Engineer: The target is a nitrilase-related carbon-nitrogen hydrolase from Halobacteria: MRMRQVATCQFEPAVGDTDSNIASIEKFARDLPDAVEFTVFPELCVTGYDLDIVQTQQFSIPGSMTERLSEVAHATETDLVVGLPEADGDSVYNSLVYISKSGVEATYRKQKLWGDEADQFDAGTTPVTVETSIGTLDYCCVTT

The starting nanobody, numbered sequentially along its chain, is: EVQLVESGGGLVQAGGSLRLSCVASGINFGLDNMAWYRQPPGNERDWVATIRGSMKGSADSVKGRFTVSRDNAKNTLYLQMNSLEPEDTATYYCWDTNNKIWGQGTLVTVSS

The predicted pose of the binder on its target:
């Protein structure tokens, strides 16, 4: 079995500027070595962590934003775990999405909401795990 | 001519801490894309951490224990290593991703 790595990334997203945030994700992922199977990015990194912005910038999964991110995964030859506000009917979730060049592989909706998050998001109810070449990823433990 | 020189390695007991430094000369080092790699005895060189602008990433195996940083005024890259384990024993190398230049390495030995 080849040894593969997972990267975790910290950065300060530009609040409300999704194009800049996606460009930052792409630039960082492109510089990682081939051994890195996927990179975990911060919660709500697509929009920045601002609960007012979340009210106006929400994304269907799958949808045009996850398609953009899949193109990034293809261009950088690495999978991405990306935080974004998810719209599903009348509900909005604080979601982490595992994205490959083939599209959305899994979506996790944050279950334990803190403070003002509970006013803006609905809570997820389903734990999610993903099998990777280096083991099982438990989304409830992924943080920035 | 561009050179990267690592320092700060040594012998430390498990649970201890070390701070590695990488001083660059002959380049404008401070703009973007520097990394730390390590080579355990008898093994291949593995990626440890990268800093790109304000963005930082690290291998999951060192998450929460190692922190990459830099001081552009001193043309120096740092790796703060906490909660060291015997498995962290390796020669640590500074890597300039843009210029594709390695440092000479500094040995870290973690005893149990």

Analyst: All structures and binding changes here are computational predictions, not measurements.

Engineer: Binder Arg52 lies against target Lys27 and Phe28 and forms a salt bridge with Asp31. Does alanine in place of Arg52 strengthen binding?

Analyst: Yes, predicted binding strengthens, and this mutant becomes the template. Ala52 touches only target Phe28, but binder Asn33 gains a hydrogen bond to the target's Lys27 backbone, binder Thr97 gains one to target Asp31, and binder Met55 reaches target Phe41. Removing the long arginine may let its neighbours settle closer.

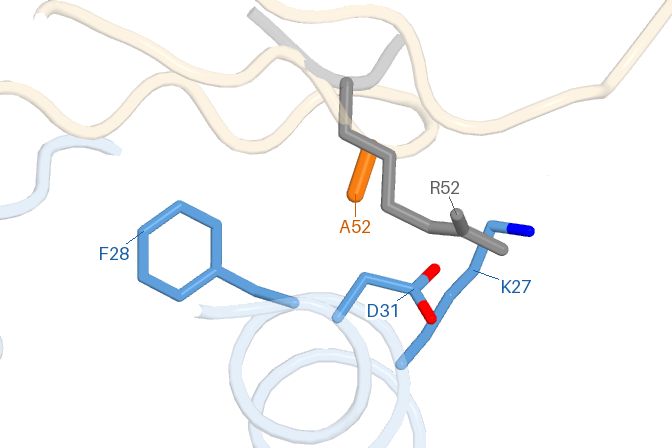
Alanine in place of Arg52, with the old side chain gray, the new one orange, and target Lys27, Phe28 and Asp31 blue. Throughout, dashed lines are the polar contacts of just the one model drawn; a bond that most other predictions lack is treated as absent in the text.

Engineer: Binder Asn33 hydrogen-bonds to target Lys27 and Asp31, Thr50 meets target Phe28, and Met55 contacts target Cys9, Phe11, Ser24, Ile25, Phe28 and Phe41. How do aspartate in place of Asn33, valine in place of Thr50 and serine in place of Met55 change affinity?

Analyst: They lower predicted affinity sharply, leaving no reliable binding orientation. Serine probably cannot fill methionine's hydrophobic patch, and aspartate may repel target Asp31, but no replacement is isolated.

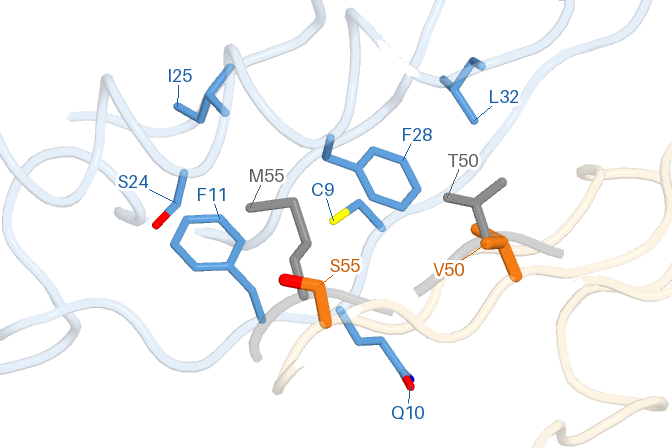
Serine in place of Met55 and valine in place of Thr50, with target Cys9, Phe11, Ser24 and Phe28.

Engineer: Binder Ser58 pairs backbone to backbone with target Thr8. Say we put tyrosine in place of Ser58. Gain, loss, or no real change?

Analyst: A predicted loss. The backbone bond survives, but binder Asn33 loses its bond to target Lys27, and Ala52 leaves target Phe28. The ring may shift the loop in this template.

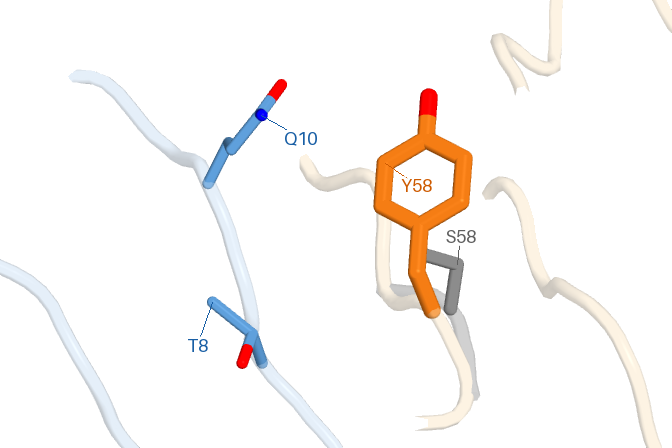
Tyrosine in place of Ser58, with target Thr8 and Gln10.

Engineer: Binder Thr50 touches target Phe28, Ser58 pairs with target Thr8, and Gly53 has no stable contact. Is it true that isoleucine in place of Thr50, tyrosine in place of Gly53 and threonine in place of Ser58 would leave binding unaffected?

Analyst: No, predicted binding drops steeply, and the binder's placement becomes uncertain. The loop may need glycine's flexibility, though either branched replacement could also interfere.

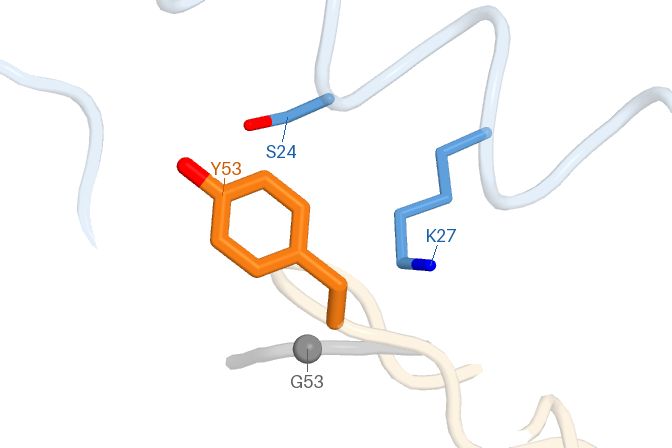
Tyrosine in place of Gly53, overlaid on the template's pose, with target Ser24 and Lys27.

Engineer: Binder Ala59 just grazes target Gln5 and Val6. Will valine in place of Ala59 let the binder engage more strongly?

Analyst: No, less strongly in the prediction. Val59 rests against target Gln5, but binder Asn33 loses its bond to target Lys27 and its packing against Asp31, while binder Glu44 loses a salt bridge to target Arg2. Those losses seem to outweigh the local gain.

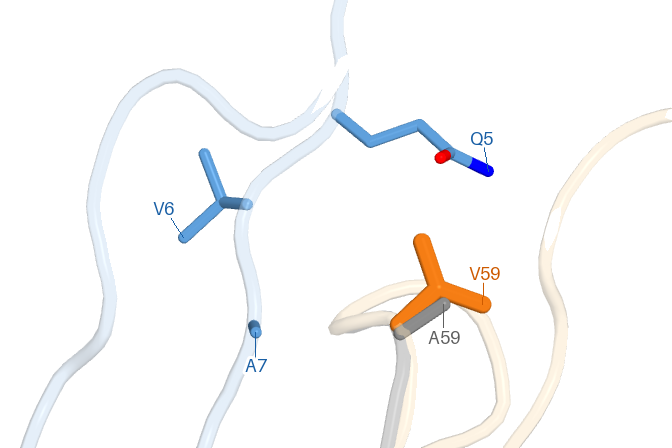
Valine in place of Ala59, with target Gln5, Val6 and Ala7.

Engineer: Binder Ala52 touches target Phe28, Ser54 brushes target Gln10 and Phe11, and Lys56 pairs with that glutamine's backbone. Do tryptophan in place of Ala52, threonine in place of Ser54 and glutamine in place of Lys56 strengthen binding?

Analyst: No, modelled binding gets much weaker, with no dependable arrangement of the complex. Tryptophan may crowd the target helix, although its effect cannot be separated from the others.

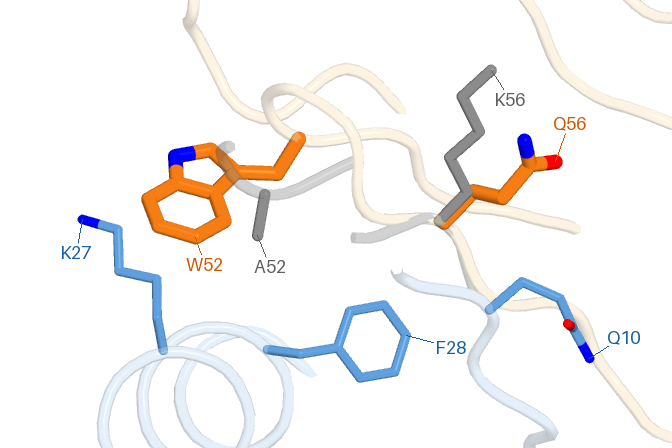
Glutamine in place of Lys56 and tryptophan in place of Ala52, with target Gln10, Lys27 and Phe28.

Engineer: Binder Asn28 has no lasting contact, while Ala52 meets target Phe28 and Ser54 skims target Gln10 and Phe11. How do serine in place of Asn28, valine in place of Ala52 and asparagine in place of Ser54 change affinity?

Analyst: They raise predicted affinity, and all three enter the template. Ser28 stays free, Asn54 grazes target Gln10, and both Val52 and binder Met55 now lean on target Lys27. Met55 gives up target Cys9, and binder Asn33 loses its bond to target Lys27 and its packing against Asp31. Valine may suit the hydrocarbon stem of that lysine, but the gain belongs to the set.

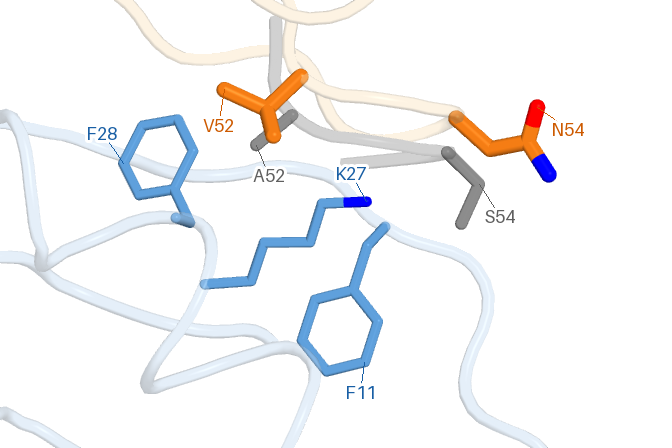
Valine in place of Ala52 and asparagine in place of Ser54, with target Phe11, Lys27 and Phe28.

Engineer: Binder Lys56 pairs with target Gln10, Gly57 skims target Thr8, Cys9 and Phe28, and Ala59 brushes target Gln5 and Val6. Say we put leucine in place of Lys56 and tyrosine in place of both Gly57 and Ala59. Gain, loss, or no real change?

Analyst: A large predicted loss, with no trustworthy placement. This stretch runs along a target strand, and the added bulk may prevent backbone pairing.

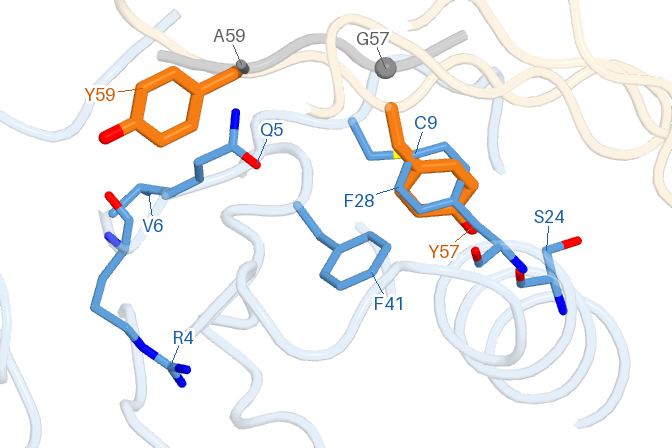
Tyrosines in place of Gly57 and Ala59, overlaid on the template's pose, with target Gln5, Val6, Cys9 and Phe28.

Engineer: Binder Phe29 has no stable contact, Ser58 pairs with target Thr8, and Ala59 grazes target Gln5 and Val6. Is it true that histidine in place of Phe29, tyrosine in place of Ser58 and valine in place of Ala59 would leave binding unaffected?

Analyst: No, predicted binding rises, and this mutant becomes the template. His29 finds no steady partner, Tyr58 keeps the backbone bond, and Val59 rests against target Gln5. Tyr58 and Val59 each hurt alone in the earlier template, so context apparently matters, though the contacts don't explain how.

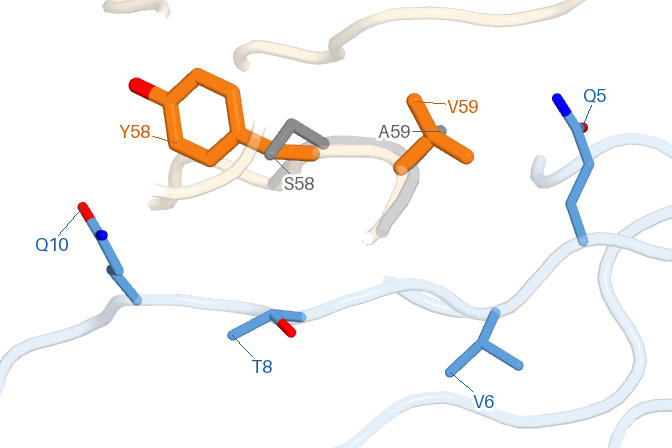
Tyrosine in place of Ser58 and valine in place of Ala59, with target Gln5, Val6, Thr8 and Gln10.

Engineer: Binder Val52 now touches target Lys27 and Phe28, Tyr58 pairs with target Thr8, and Thr97 lies against target Asp31. Will isoleucine in place of Val52, leucine in place of Tyr58 and asparagine in place of Thr97 let the binder engage more strongly?

Analyst: No, far less strongly, as modelled. Ile52 additionally reaches target Asp31, which Asn97 only brushes, and Leu58 keeps the backbone bond. Binder Asp32 loses its salt bridge to target Lys27, and binder Thr50 leaves target Phe28, suggesting a poorer fit against the helix.

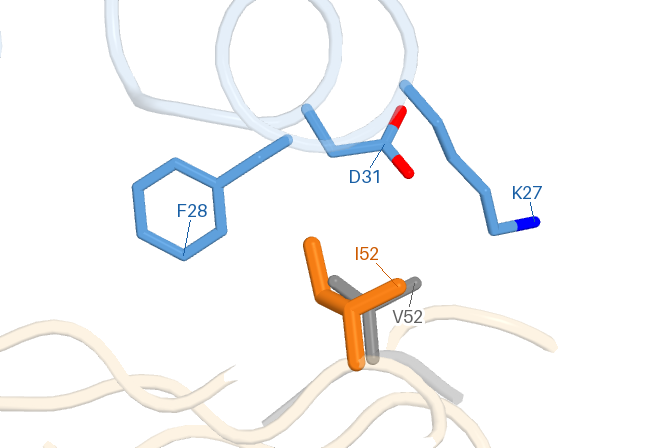
Isoleucine in place of Val52, with target Lys27, Phe28 and Asp31.

Engineer: Binder Gly57 lightly contacts target Thr8, Cys9 and Phe28. Does asparagine in place of Gly57 strengthen binding?

Analyst: No, predicted binding gets much weaker, and no clear orientation emerges. There is probably too little room for this side chain between the target's strand and helix.

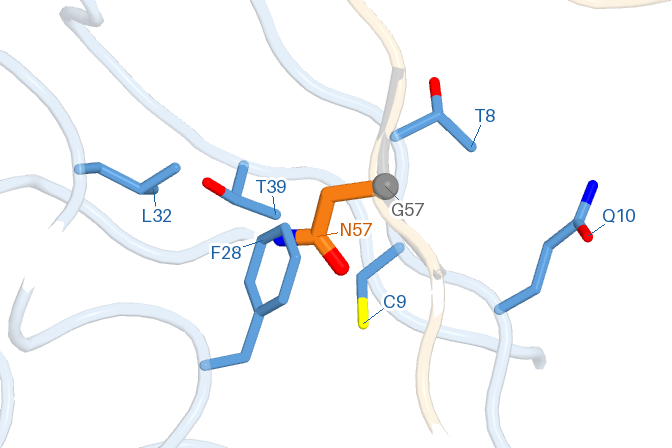
Asparagine in place of Gly57, overlaid on the template's pose, with target Thr8, Cys9, Gln10 and Phe28.

Engineer: Binder Asp32 forms a salt bridge with target Lys27, Asn54 grazes target Gln10, and Thr97 touches target Asp31. How do threonine in place of Asp32, histidine in place of Asn54 and tryptophan in place of Thr97 change affinity?

Analyst: They lower computed affinity greatly. Thr32 has no lasting contact, His54 skims target Gln10 and Phe11, Trp97 stays against target Asp31, and binder Tyr58 gains contact with target Gln10. Losing the charge pair plausibly contributes, as may tryptophan's bulk.

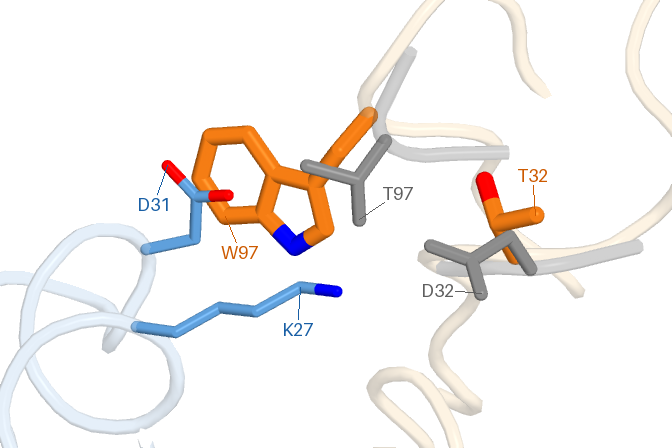
Tryptophan in place of Thr97 and threonine in place of Asp32, with target Lys27 and Asp31.

Engineer: Binder Val52 sits against target Lys27 and Phe28. Say we put histidine in place of Val52. Gain, loss, or no real change?

Analyst: A predicted loss. His52 keeps only target Lys27, whose salt bridge with binder Asp32 disappears. A polar ring probably fits here less well than a compact aliphatic group.

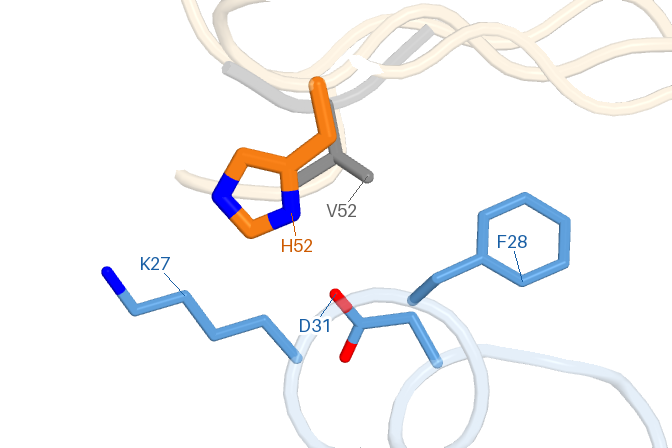
Histidine in place of Val52, with target Lys27, Phe28 and Asp31.

Engineer: Binder Thr97 contacts target Asp31. Is it true that isoleucine in place of Thr97 would leave binding unaffected?

Analyst: No, predicted binding drops sharply. Ile97 retains that contact, but binder Asp32 loses its salt bridge to target Lys27, and binder Trp47 its backbone hydrogen bond to target Gln5. A larger, nonpolar group beside the carboxylate may displace the binder.

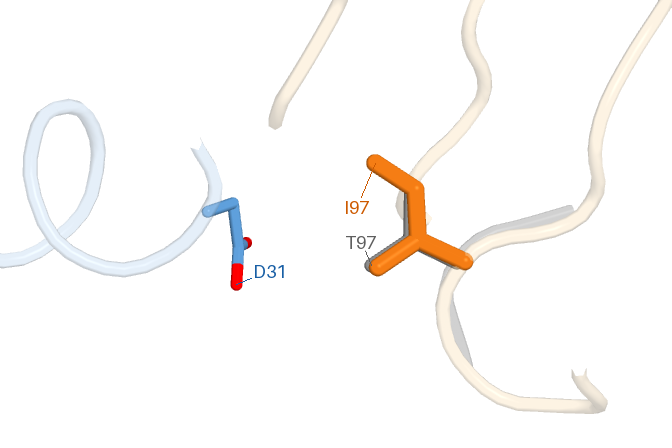
Isoleucine in place of Thr97, with target Asp31.

Engineer: Binder Lys56 pairs backbone to backbone with target Gln10. Will asparagine in place of Lys56 let the binder engage more strongly?

Analyst: No, about as strongly in the prediction, so the template keeps lysine. Asn56 makes the same bond, which presumably depends little on the side chain.

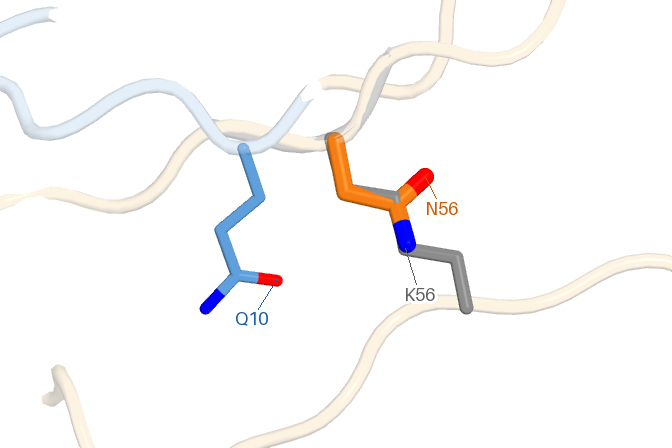
Asparagine in place of Lys56, with target Gln10.

Engineer: Which design is best overall?

Analyst: The one carrying Ser28, His29, Val52, Asn54, Tyr58 and Val59, predicted to bind far better than the start: EVQLVESGGGLVQAGGSLRLSCVASGISHGLDNMAWYRQPPGNERDWVATIVGNMKGYVDSVKGRFTVSRDNAKNTLYLQMNSLEPEDTATYYCWDTNNKIWGQGTLVTVSS

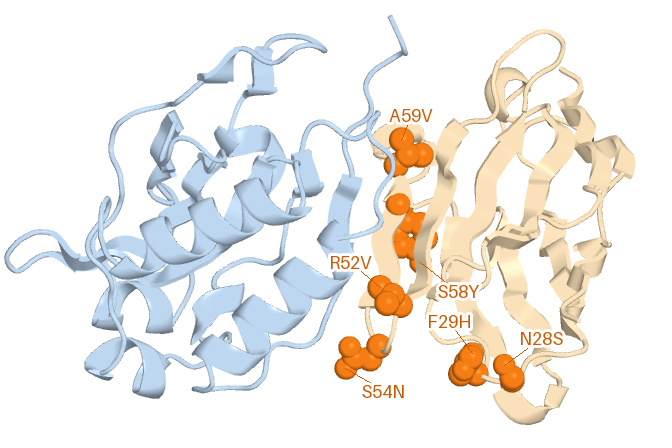
The final complex, with the target pale blue, the binder pale orange, and side chains that differ from the start as orange spheres.

Engineer: What does this target want from a binder?

Analyst: The predictions favor backbone pairing from binder positions 56, 58 and 60 to target Gln10, Thr8 and Val6, with glycine kept at binder position 57. Large hydrophobic side chains flank that pairing: binder Trp47 against target Ala7, Leu32, Pro33 and Val36, and binder Met55 against target Cys9, Phe11 and Phe28.

At the target's Lys27 and Phe28, they favor a compact aliphatic residue at binder position 52, supported by Thr50. Charged target residues get complementary partners: binder Asp32 for Lys27, binder Glu44 for Arg2, and the small, polar binder Asn33 and Thr97 for Asp31.

On the binder, they disfavor arginine or histidine at 52, asparagine at 57, isoleucine at 97, and replacements that cost Asp32 its salt bridge. Tyr58 and Val59 are favored only in combination with the other retained replacements, so judge them in context.